# Swapping side chains in a nanobody against CutA

The target is the divalent-cation tolerance protein CutA from an unclassified Streptomyces.

Target sequence: MADVRLCAVTITAPEEAWLADFVRSLVADRLCAGAHITSPIRSIYRWQSEIYDRPEAHVTLHTRAEHVPAIIARANDQHPYEVPCVVATEITDAAPDYAAWIVEQTERP

Starting nanobody, numbered sequentially like the target: QVQLVESGGGLVQPRGSLRLSCAASGFTIINYWVSWYRQAPGKEREMVSTISSKDDRTNYSDSVKGRFTISRDNAKNTVYLHMNSLKPEDTAVYYCNAVKERPGPWGQGTQVTVSS

This is the structural model for those sequences.
């Protein structure tokens, strides 16, 4: 319990409304503690031999590492893209009360 | 080749209902995330509703939640927007768009006018 590993997960999507509803469901299910959405972002990428330059939405959410596989699976099932951006990065340090809050908010029965 | 055609707009009285259609040709719309947008004169285009390609999960903007319903008819290659309890602020040109990593086509739009 004292050594719960924490992660930040980055997800992008073409529309903010979808991304907001997606992460709201994750918070409701205690799969993440909180999420910060930035929109619009400028997304530049190659897909099937073409380069695209378009607005998208971006979220960073905070959770415990043990929940990351479930978040990835849900994103793969529900995201409009064939190859969605869902990337986890380990949190090496955080303000102590914030870290404790992440652990508390992601406790599942 | 590939196109979307919106239809079903018109003049309607407050608290009335309309059904908009978004018909695809040249591609299979069921494989796309489909969104309805609207744009009133002098305003930015805003999202109204979406339906997911993977599991038909739906999303709605707060301004239309509870009044509008998006649905899909695979046999007709068409997505619908059922609009109930219409208000004057719903007056706009309504567009649909099909989305993948490759940005999809937009339709030409259909006018909805809710008279006061």
């Amino acid at each position: 319990m004292a050594d719960v590993r924490l992660c930040a997960v980055t997800i992008t999507a073409p529309e903010e409304a979808w991304l907001a509803d997606f992460v709201r469901s994750l918070v409701a299910d205690r799969l993440c503690a909180g999420a910060h959405i930035t929109s619009p972002i400028r997304s530049i990428y190659r897909w099937q031999s073409e380069i695209y330059d378009r607005p998208e939405a971006h979220v960073t959410l905070h959770t415990r590492a043990e929940h990351v596989p479930a978040i990835i699976a849900r994103a793969n099932d529900q995201h409009p893209y064939e190859v969605p951006c869902v990337v986890a990065t380990e949190i090496t340090d955080a303000a102590p009360d914030y870290a404790a809050w992440i652990v508390e908010q992601t406790e599942r029965p | 080749q590939v196109q979307l055609v919106e239809s079903g707009g018109g003049l309607v009285q407050p608290r009335g209902s309309l059904r908009l259609s978004c018909a695809a040709s040249g591609f299979t719309i069921i494989n796309y995330w489909v969104s309805w947008y609207r744009q009133a004169p002098g305003k930015e285009r805003e999202m109204v509703s979406t339906i997911s390609s993977k599991d038909d999960r739906t999303n709605y903007s707060d301004s239309v939640k509870g009044r509008f319903t998006i649905s899909r008819d695979n046999a007709k290659n068409t997505v619908y927007l059922h609009m109930n309890s219409l208000k004057p602020e719903d007056t706009a040109v309504y567009y649909c768009n099909a989305v993948k990593e490759r940005p999809g086509p937009w339709g030409q739009g259909t006018q909805v006018t809710v008279s006061s």

Every structure and change in binding described here is a computed prediction, not a measurement.

## Candidate 1

The starting binder is the first template, the design to beat, and has no reliable pose on CutA. It receives Trp33→Leu + Ser53→Arg + Glu101→Asp + Pro103→Ile, spanning all three binding loops (CDRs). Predicted binding after these swaps: reduced. The candidate also lacks a reliable pose, so no contacts explain the decline.

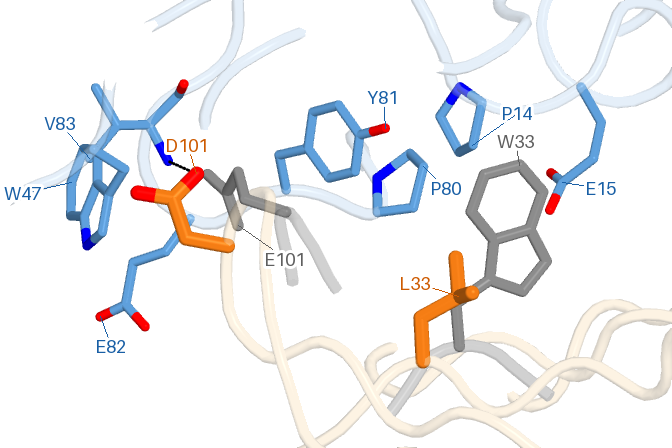
Glu101→Asp and Trp33→Leu near target Trp47, Pro80 and Glu82, with old side chains gray, new ones orange and target residues blue. Throughout, dashed lines are the polar contacts of just the one model drawn; the text follows the consensus of the predictions, so the two can differ.

## Candidate 2

Pro103→Glu replaces a rigid CDR3 residue, its contacts unknown, with a flexible acid. Binding is predicted to be weaker. With neither version confidently placed, the cause stays open.

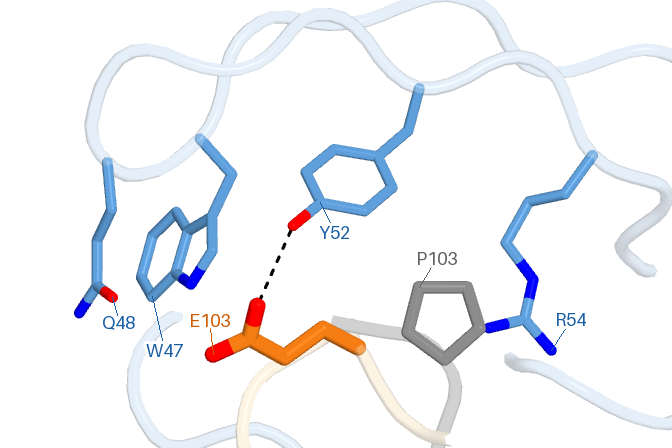
Pro103→Glu near target Trp47, Tyr52 and Arg54.

## Candidate 3

Trp33→Ile + Ser53→Gly + Arg57→Asn shrinks CDR1 and CDR2 residues with no established partners. These swaps in the binder weaken modelled binding. The pose remains too uncertain to suggest why.

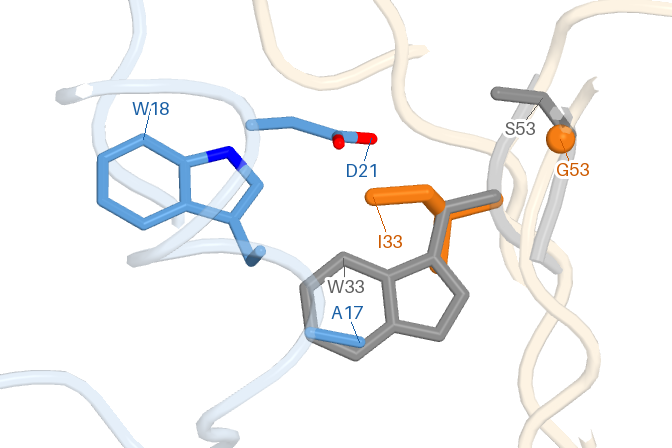
Trp33→Ile and Ser53→Gly near target Ala17, Trp18 and Asp21, with the old binder laid onto the new pose.

## Candidate 4

Trp33→Phe keeps an aromatic ring in CDR1, smaller than the still unplaced tryptophan. The candidate is predicted to outperform the template and replaces it.

A definite pose emerges, with Phe33 against target Gln78, His79 and Pro80. Aromatic faces often pack well on proline, and phenylalanine may fit where tryptophan is too bulky.

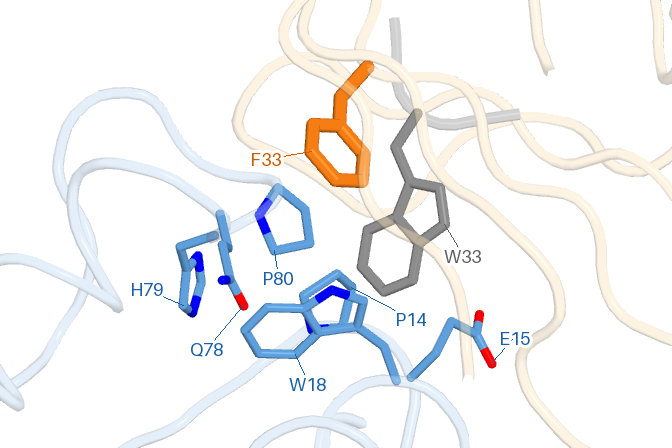
Trp33→Phe near target Gln78, His79 and Pro80.

## Candidate 5

The swaps are Lys54→Asn + Asn59→His + Glu101→Phe. In CDR2, Lys54 grazes target Glu82, and Asn59 grazes target Asp21 and Gln78. Binder Glu101 lies against target Trp47, Tyr81 and the like-charged Glu82. It hydrogen-bonds to the target backbone at Glu82 and Val83, and through its own backbone to target Tyr45.

Expected binding after the change: sharply reduced, with no dependable pose. Losing the glutamate's hydrogen bonds is a plausible cause, though the other swaps may contribute.

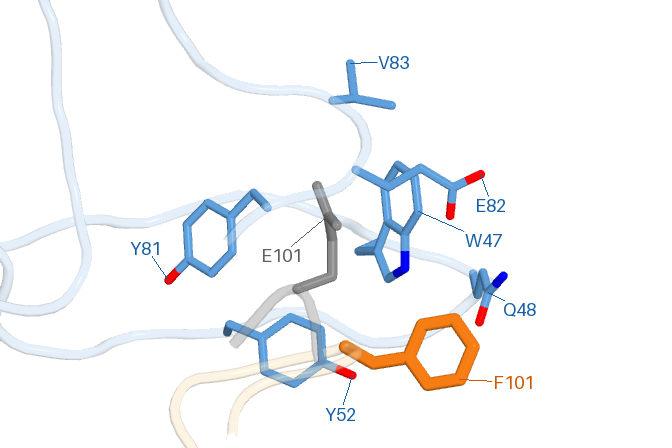
Glu101→Phe laid onto the template's pose, near target Trp47, Tyr81 and Glu82.

## Candidate 6

Glu101→Ala alone trims the side chain that reaches the target backbone at Glu82 and Val83. Computed binding is much weaker, and the pose becomes uncertain. In this template, the glutamate's contacts apparently outweigh any repulsion from target Glu82.

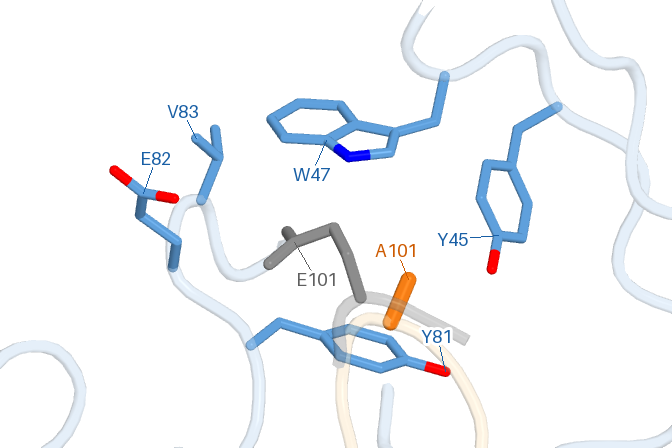
Glu101→Ala laid onto the template's pose, near target Tyr45, Glu82 and Val83.

## Candidate 7

Phe33→Tyr adds a hydroxyl to the ring resting on target Gln78, His79 and Pro80. This swap is predicted to weaken binding greatly, leaving no trustworthy pose. The site may lack room for the hydroxyl, or bury it without a hydrogen-bond partner.

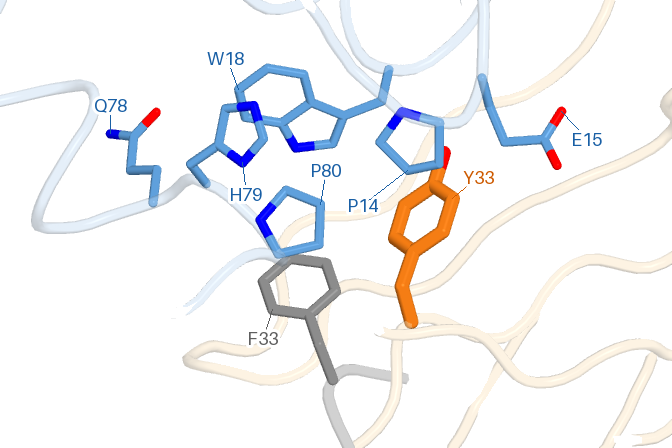
Phe33→Tyr near target Trp18, His79 and Pro80.

## Candidate 8

Pro103→Met changes a CDR3 residue that touches target Pro14 and Arg54. In the prediction, it falls far short of the template and has no settled placement. Proline restricts backbone motion, so it may help shape this version of the loop.

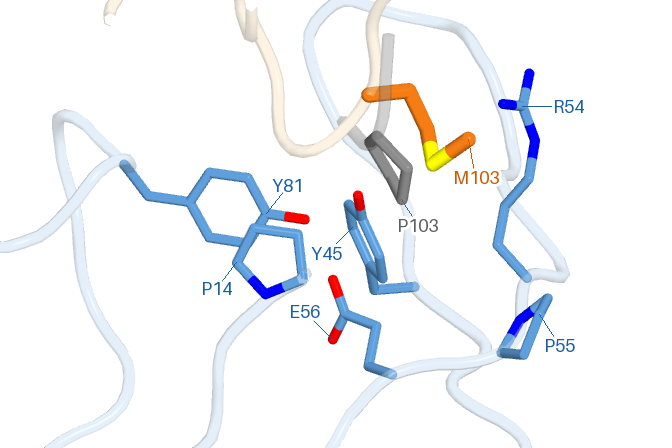
Pro103→Met laid onto the template's pose, near target Pro14 and Arg54.

## Candidate 9

Glu101→Pro + Arg102→Lys alters the glutamate bonded to the target backbone and its CDR3 neighbor, which leans on target Tyr52. Predicted binding after the pair: greatly reduced. No clear pose remains. Proline cannot reproduce the glutamate's side-chain hydrogen bonds and lysine lacks arginine's flat tip, so either could be responsible.

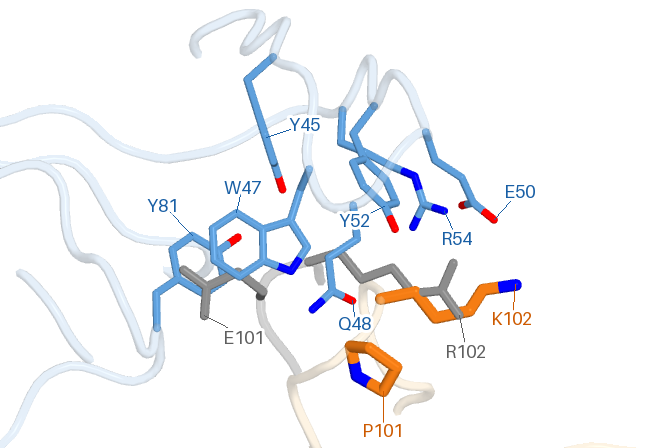
Glu101→Pro + Arg102→Lys laid onto the template's pose, near target Trp47, Tyr52 and Tyr81.

## Candidate 10

Asn31→Asp + Ser53→Arg + Asp55→Ser + Glu101→Asp changes three CDR1 and CDR2 residues without stable contacts, and shortens the acid beside target Glu82. Modelled binding is stronger, and this becomes the template.

Binder Arg53 forms a salt bridge with target Glu82 and a hydrogen bond to the backbone of target Pro80. Asp101 retains only its packing against target Trp47. Elsewhere, binder Pro103 gains target Tyr81, while binder Val99 and Trp106 lose target Pro14 and Glu15, respectively. The arginine may compensate for these losses, although no candidate isolates it. The same swaps at 53 and 101 appear in candidate 1, so their company seems to matter.

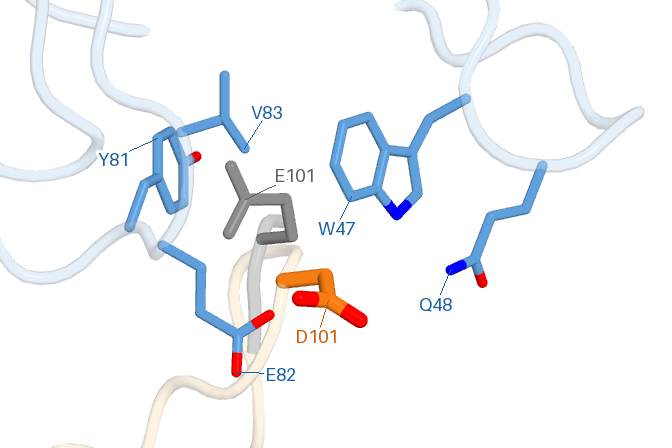
Glu101→Asp near target Trp47, Tyr81 and Glu82.

## Candidate 11

Next comes Thr28→Asp + Arg57→Val + Pro103→Glu. Thr28 in CDR1 has no regular partner, Arg57 in CDR2 forms a salt bridge with target Asp77, and Pro103 touches target Arg54 and Tyr81. The set is predicted to outperform the template and is carried forward.

The pose shifts, bringing Val57 against target Gln78 and Glu103 against target Tyr52, while Phe33 gains target Trp18. In the binder's framework, Tyr37 leaves target Ala17 and Trp18 to hydrogen-bond with target Glu15, which also gains binder Met47 but loses its salt bridge to binder Arg45. The benefit may come from this overall reseating, since Pro103→Glu alone sets the starting binder back.

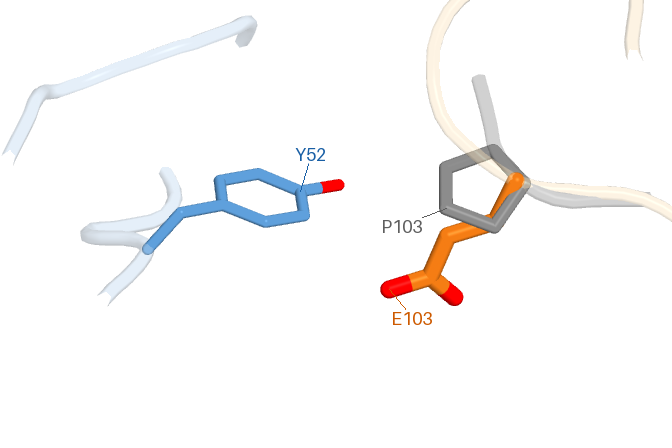
Pro103→Glu near target Tyr52, with the old binder laid onto the new pose.

## Candidate 12

Ile29→Val + Asp56→Gly changes CDR1 and CDR2 residues that make no lasting contact with CutA. Computed binding after the pair: improved, making this the template. Neither new residue engages the target steadily, so contacts do not explain the gain. An effect on loop shape is possible.

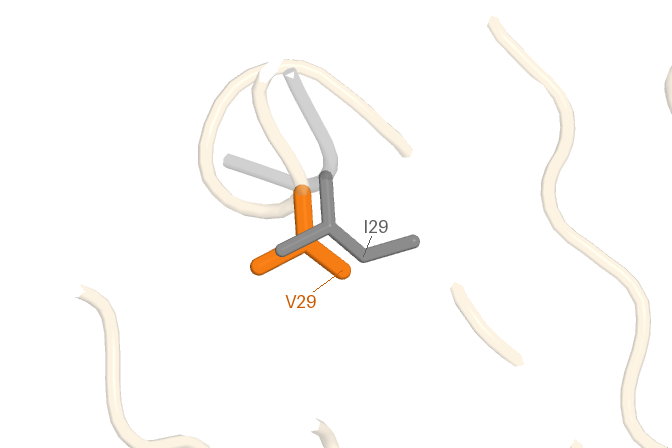
Ile29→Val, with no target residue close enough to draw.

## Candidate 13

Phe33→Tyr + Val57→Ile + Asp101→Glu slightly enlarges three side chains. Phe33 rests on target Trp18, His79 and Pro80, and Val57 on target Gln78. Asp101 now hydrogen-bonds to target Trp47, near Glu82.

Binding is expected to be far weaker, and the pose is unresolved. Tyrosine is the leading suspect, given candidate 7, but the other swaps cannot be cleared.

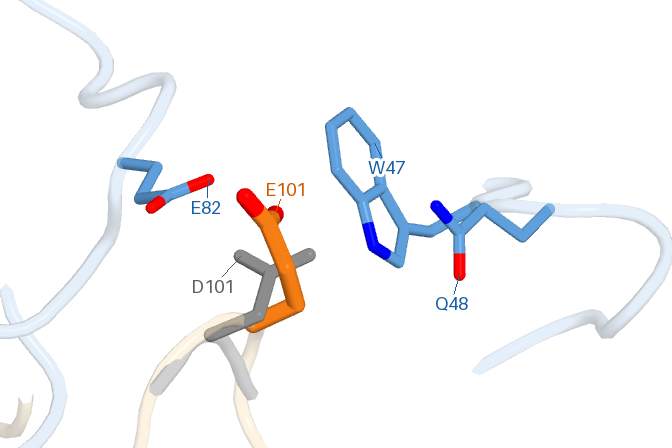
Asp101→Glu near target Trp47, Gln48 and Glu82.

## Candidate 14

Lys54→Gly + Val99→Leu removes a CDR2 side chain with no steady partner and enlarges a CDR3 residue that brushes target Pro80. These swaps leave predicted binding about as it is, and the template stays. Gly54 is likewise unengaged and Leu99 only brushes the same proline, suggesting that both positions are peripheral.

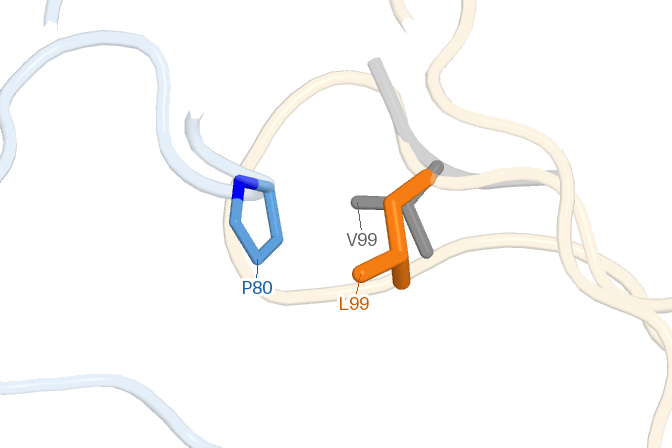
Val99→Leu near target Pro80.

## Candidate 15

Phe33→Ile + Ser52→His + Thr58→Tyr removes the ring on target Trp18, His79 and Pro80 and enlarges two CDR2 residues. Binder Ser52 sits against target Gln78, and Thr58 skims target Asp21. The set badly underperforms the template in the prediction, with no convincing pose. Lost aromatic packing, crowding in CDR2 or both could account for it.

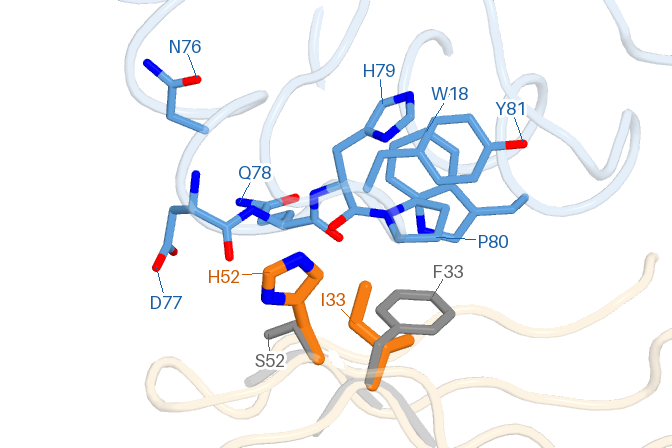
Ser52→His and Phe33→Ile laid onto the template's pose, near target Trp18, Gln78 and Pro80.

## Candidate 16

Val57→Tyr + Glu103→Val replaces the valine on target Gln78 and the glutamate that, in this template, forms a salt bridge with target Arg54. Modelled binding after the pair: much reduced. Tyr57 still meets target Gln78, but Val103 has no stable contact, which points to the lost salt bridge as a likely cause.

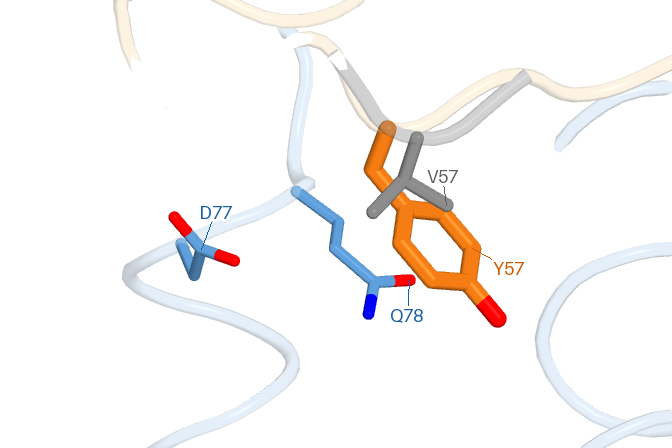
Val57→Tyr near target Asp77 and Gln78.

## Candidate 17

Asp28→Thr + Asp101→Trp reverts an unengaged CDR1 residue and replaces the acid hydrogen-bonded to target Trp47. Predicted binding is far weaker.

Trp101 lies against target Trp47 and Val83 without that hydrogen bond. Binder Arg53 and Lys100 gain contacts around target Tyr81 and Glu82, but binder Met47 and Thr50 lose target Trp18, and binder Tyr60 loses its backbone hydrogen bond to target Asp21. The bulky ring may gain local contacts at the expense of the other side of the interface.

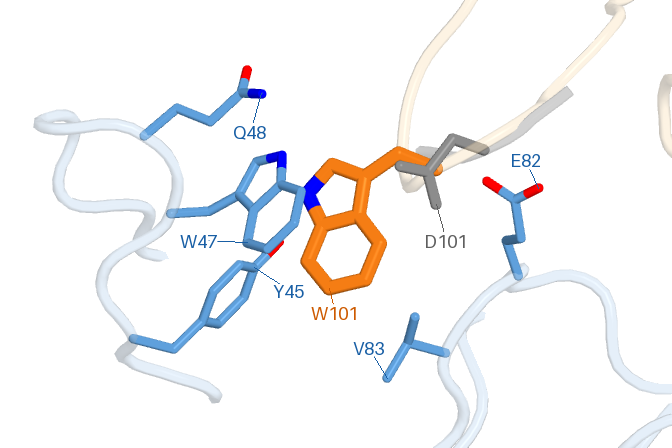
Asp101→Trp near target Trp47, Glu82 and Val83.

## Candidate 18

The swaps are Ser52→Asn + Asn59→Gln + Asp101→Val + Arg102→Phe. Ser52 touches target Gln78, Asn59 hydrogen-bonds to target Trp18 and Asp21, and Asp101 to target Trp47. Arg102 nestles among target Tyr45, Trp47, Tyr52 and Tyr81, bonding to the backbone of target Val83.

Together the swaps severely weaken computed binding, and the binder cannot be reliably placed. Disrupted hydrogen bonds probably contribute, but no single swap can be blamed.

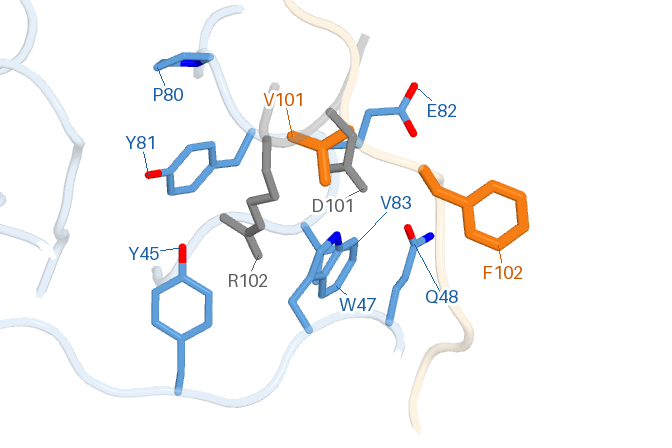
Arg102→Phe and Asp101→Val laid onto the template's pose, near target Tyr45, Trp47, Tyr81 and Val83.

## Candidate 19

Arg53→Glu + Thr58→His changes the arginine bonded to the target backbone at His79 and Pro80, and the threonine lightly touching target Asp21. The pair is predicted to trail the template by a wide margin, without a credible pose. Glutamate cannot donate arginine's hydrogen bonds and may be repelled by target Glu82, though the histidine could also matter.

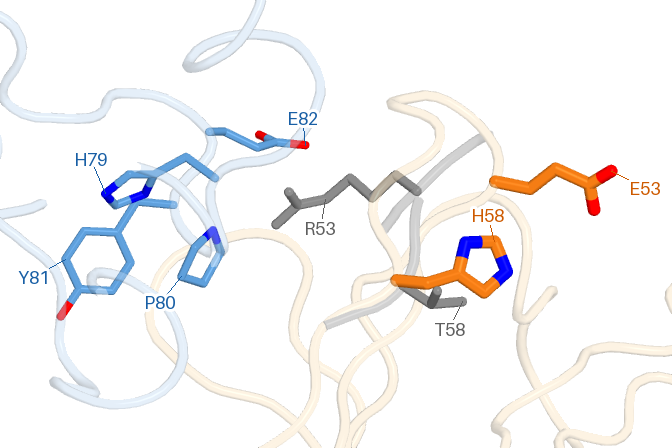
Arg53→Glu + Thr58→His laid onto the template's pose, near target His79, Pro80 and Glu82.

## What the predictions favor

The best design is candidate 12, with predicted binding far better than the start. It carries Thr28→Asp + Ile29→Val + Asn31→Asp + Trp33→Phe + Ser53→Arg + Asp55→Ser + Asp56→Gly + Arg57→Val + Glu101→Asp + Pro103→Glu.

Final sequence: QVQLVESGGGLVQPRGSLRLSCAASGFDVIDYFVSWYRQAPGKEREMVSTISRKSGVTNYSDSVKGRFTISRDNAKNTVYLHMNSLKPEDTAVYYCNAVKDREGPWGQGTQVTVSS

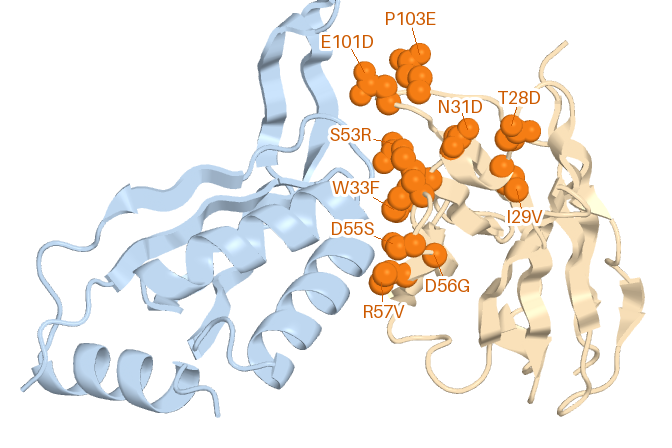
The final complex, with CutA pale blue, the binder pale orange and side chains that differ from the start as orange spheres.

The clearest preference is for phenylalanine at binder position 33, against target Trp18, His79 and Pro80. The others rest largely on grouped swaps and modelled contacts.

In CDR2, the predictions favor arginine at 53 to bond with the target backbone, compact residues at 52 and 57 beside target Gln78, and small polar residues at 55 and 59. Ser55 hydrogen-bonds to target Asp77, and Asn59 to target Trp18 and Asp21. In CDR3, they favor an acid at 101 by target Trp47, arginine at 102 among the target's aromatic rings and, in the final pose, glutamate at 103 opposite target Arg54.

Unswapped binder residues complete the modelled interface. Tyr37, Met47 and Thr50 cover the target's Glu15, Ala17 and Trp18 patch, Tyr60 and Lys65 engage target Asp21, and Asp62 pairs with target Arg24.

The predictions argue against a larger ring at 33 or a nonpolar residue at 101. Less directly, they discourage an aliphatic residue at 33, reversing the charge at 53, and trading the polar contacts at 102 and 103 for hydrophobic side chains.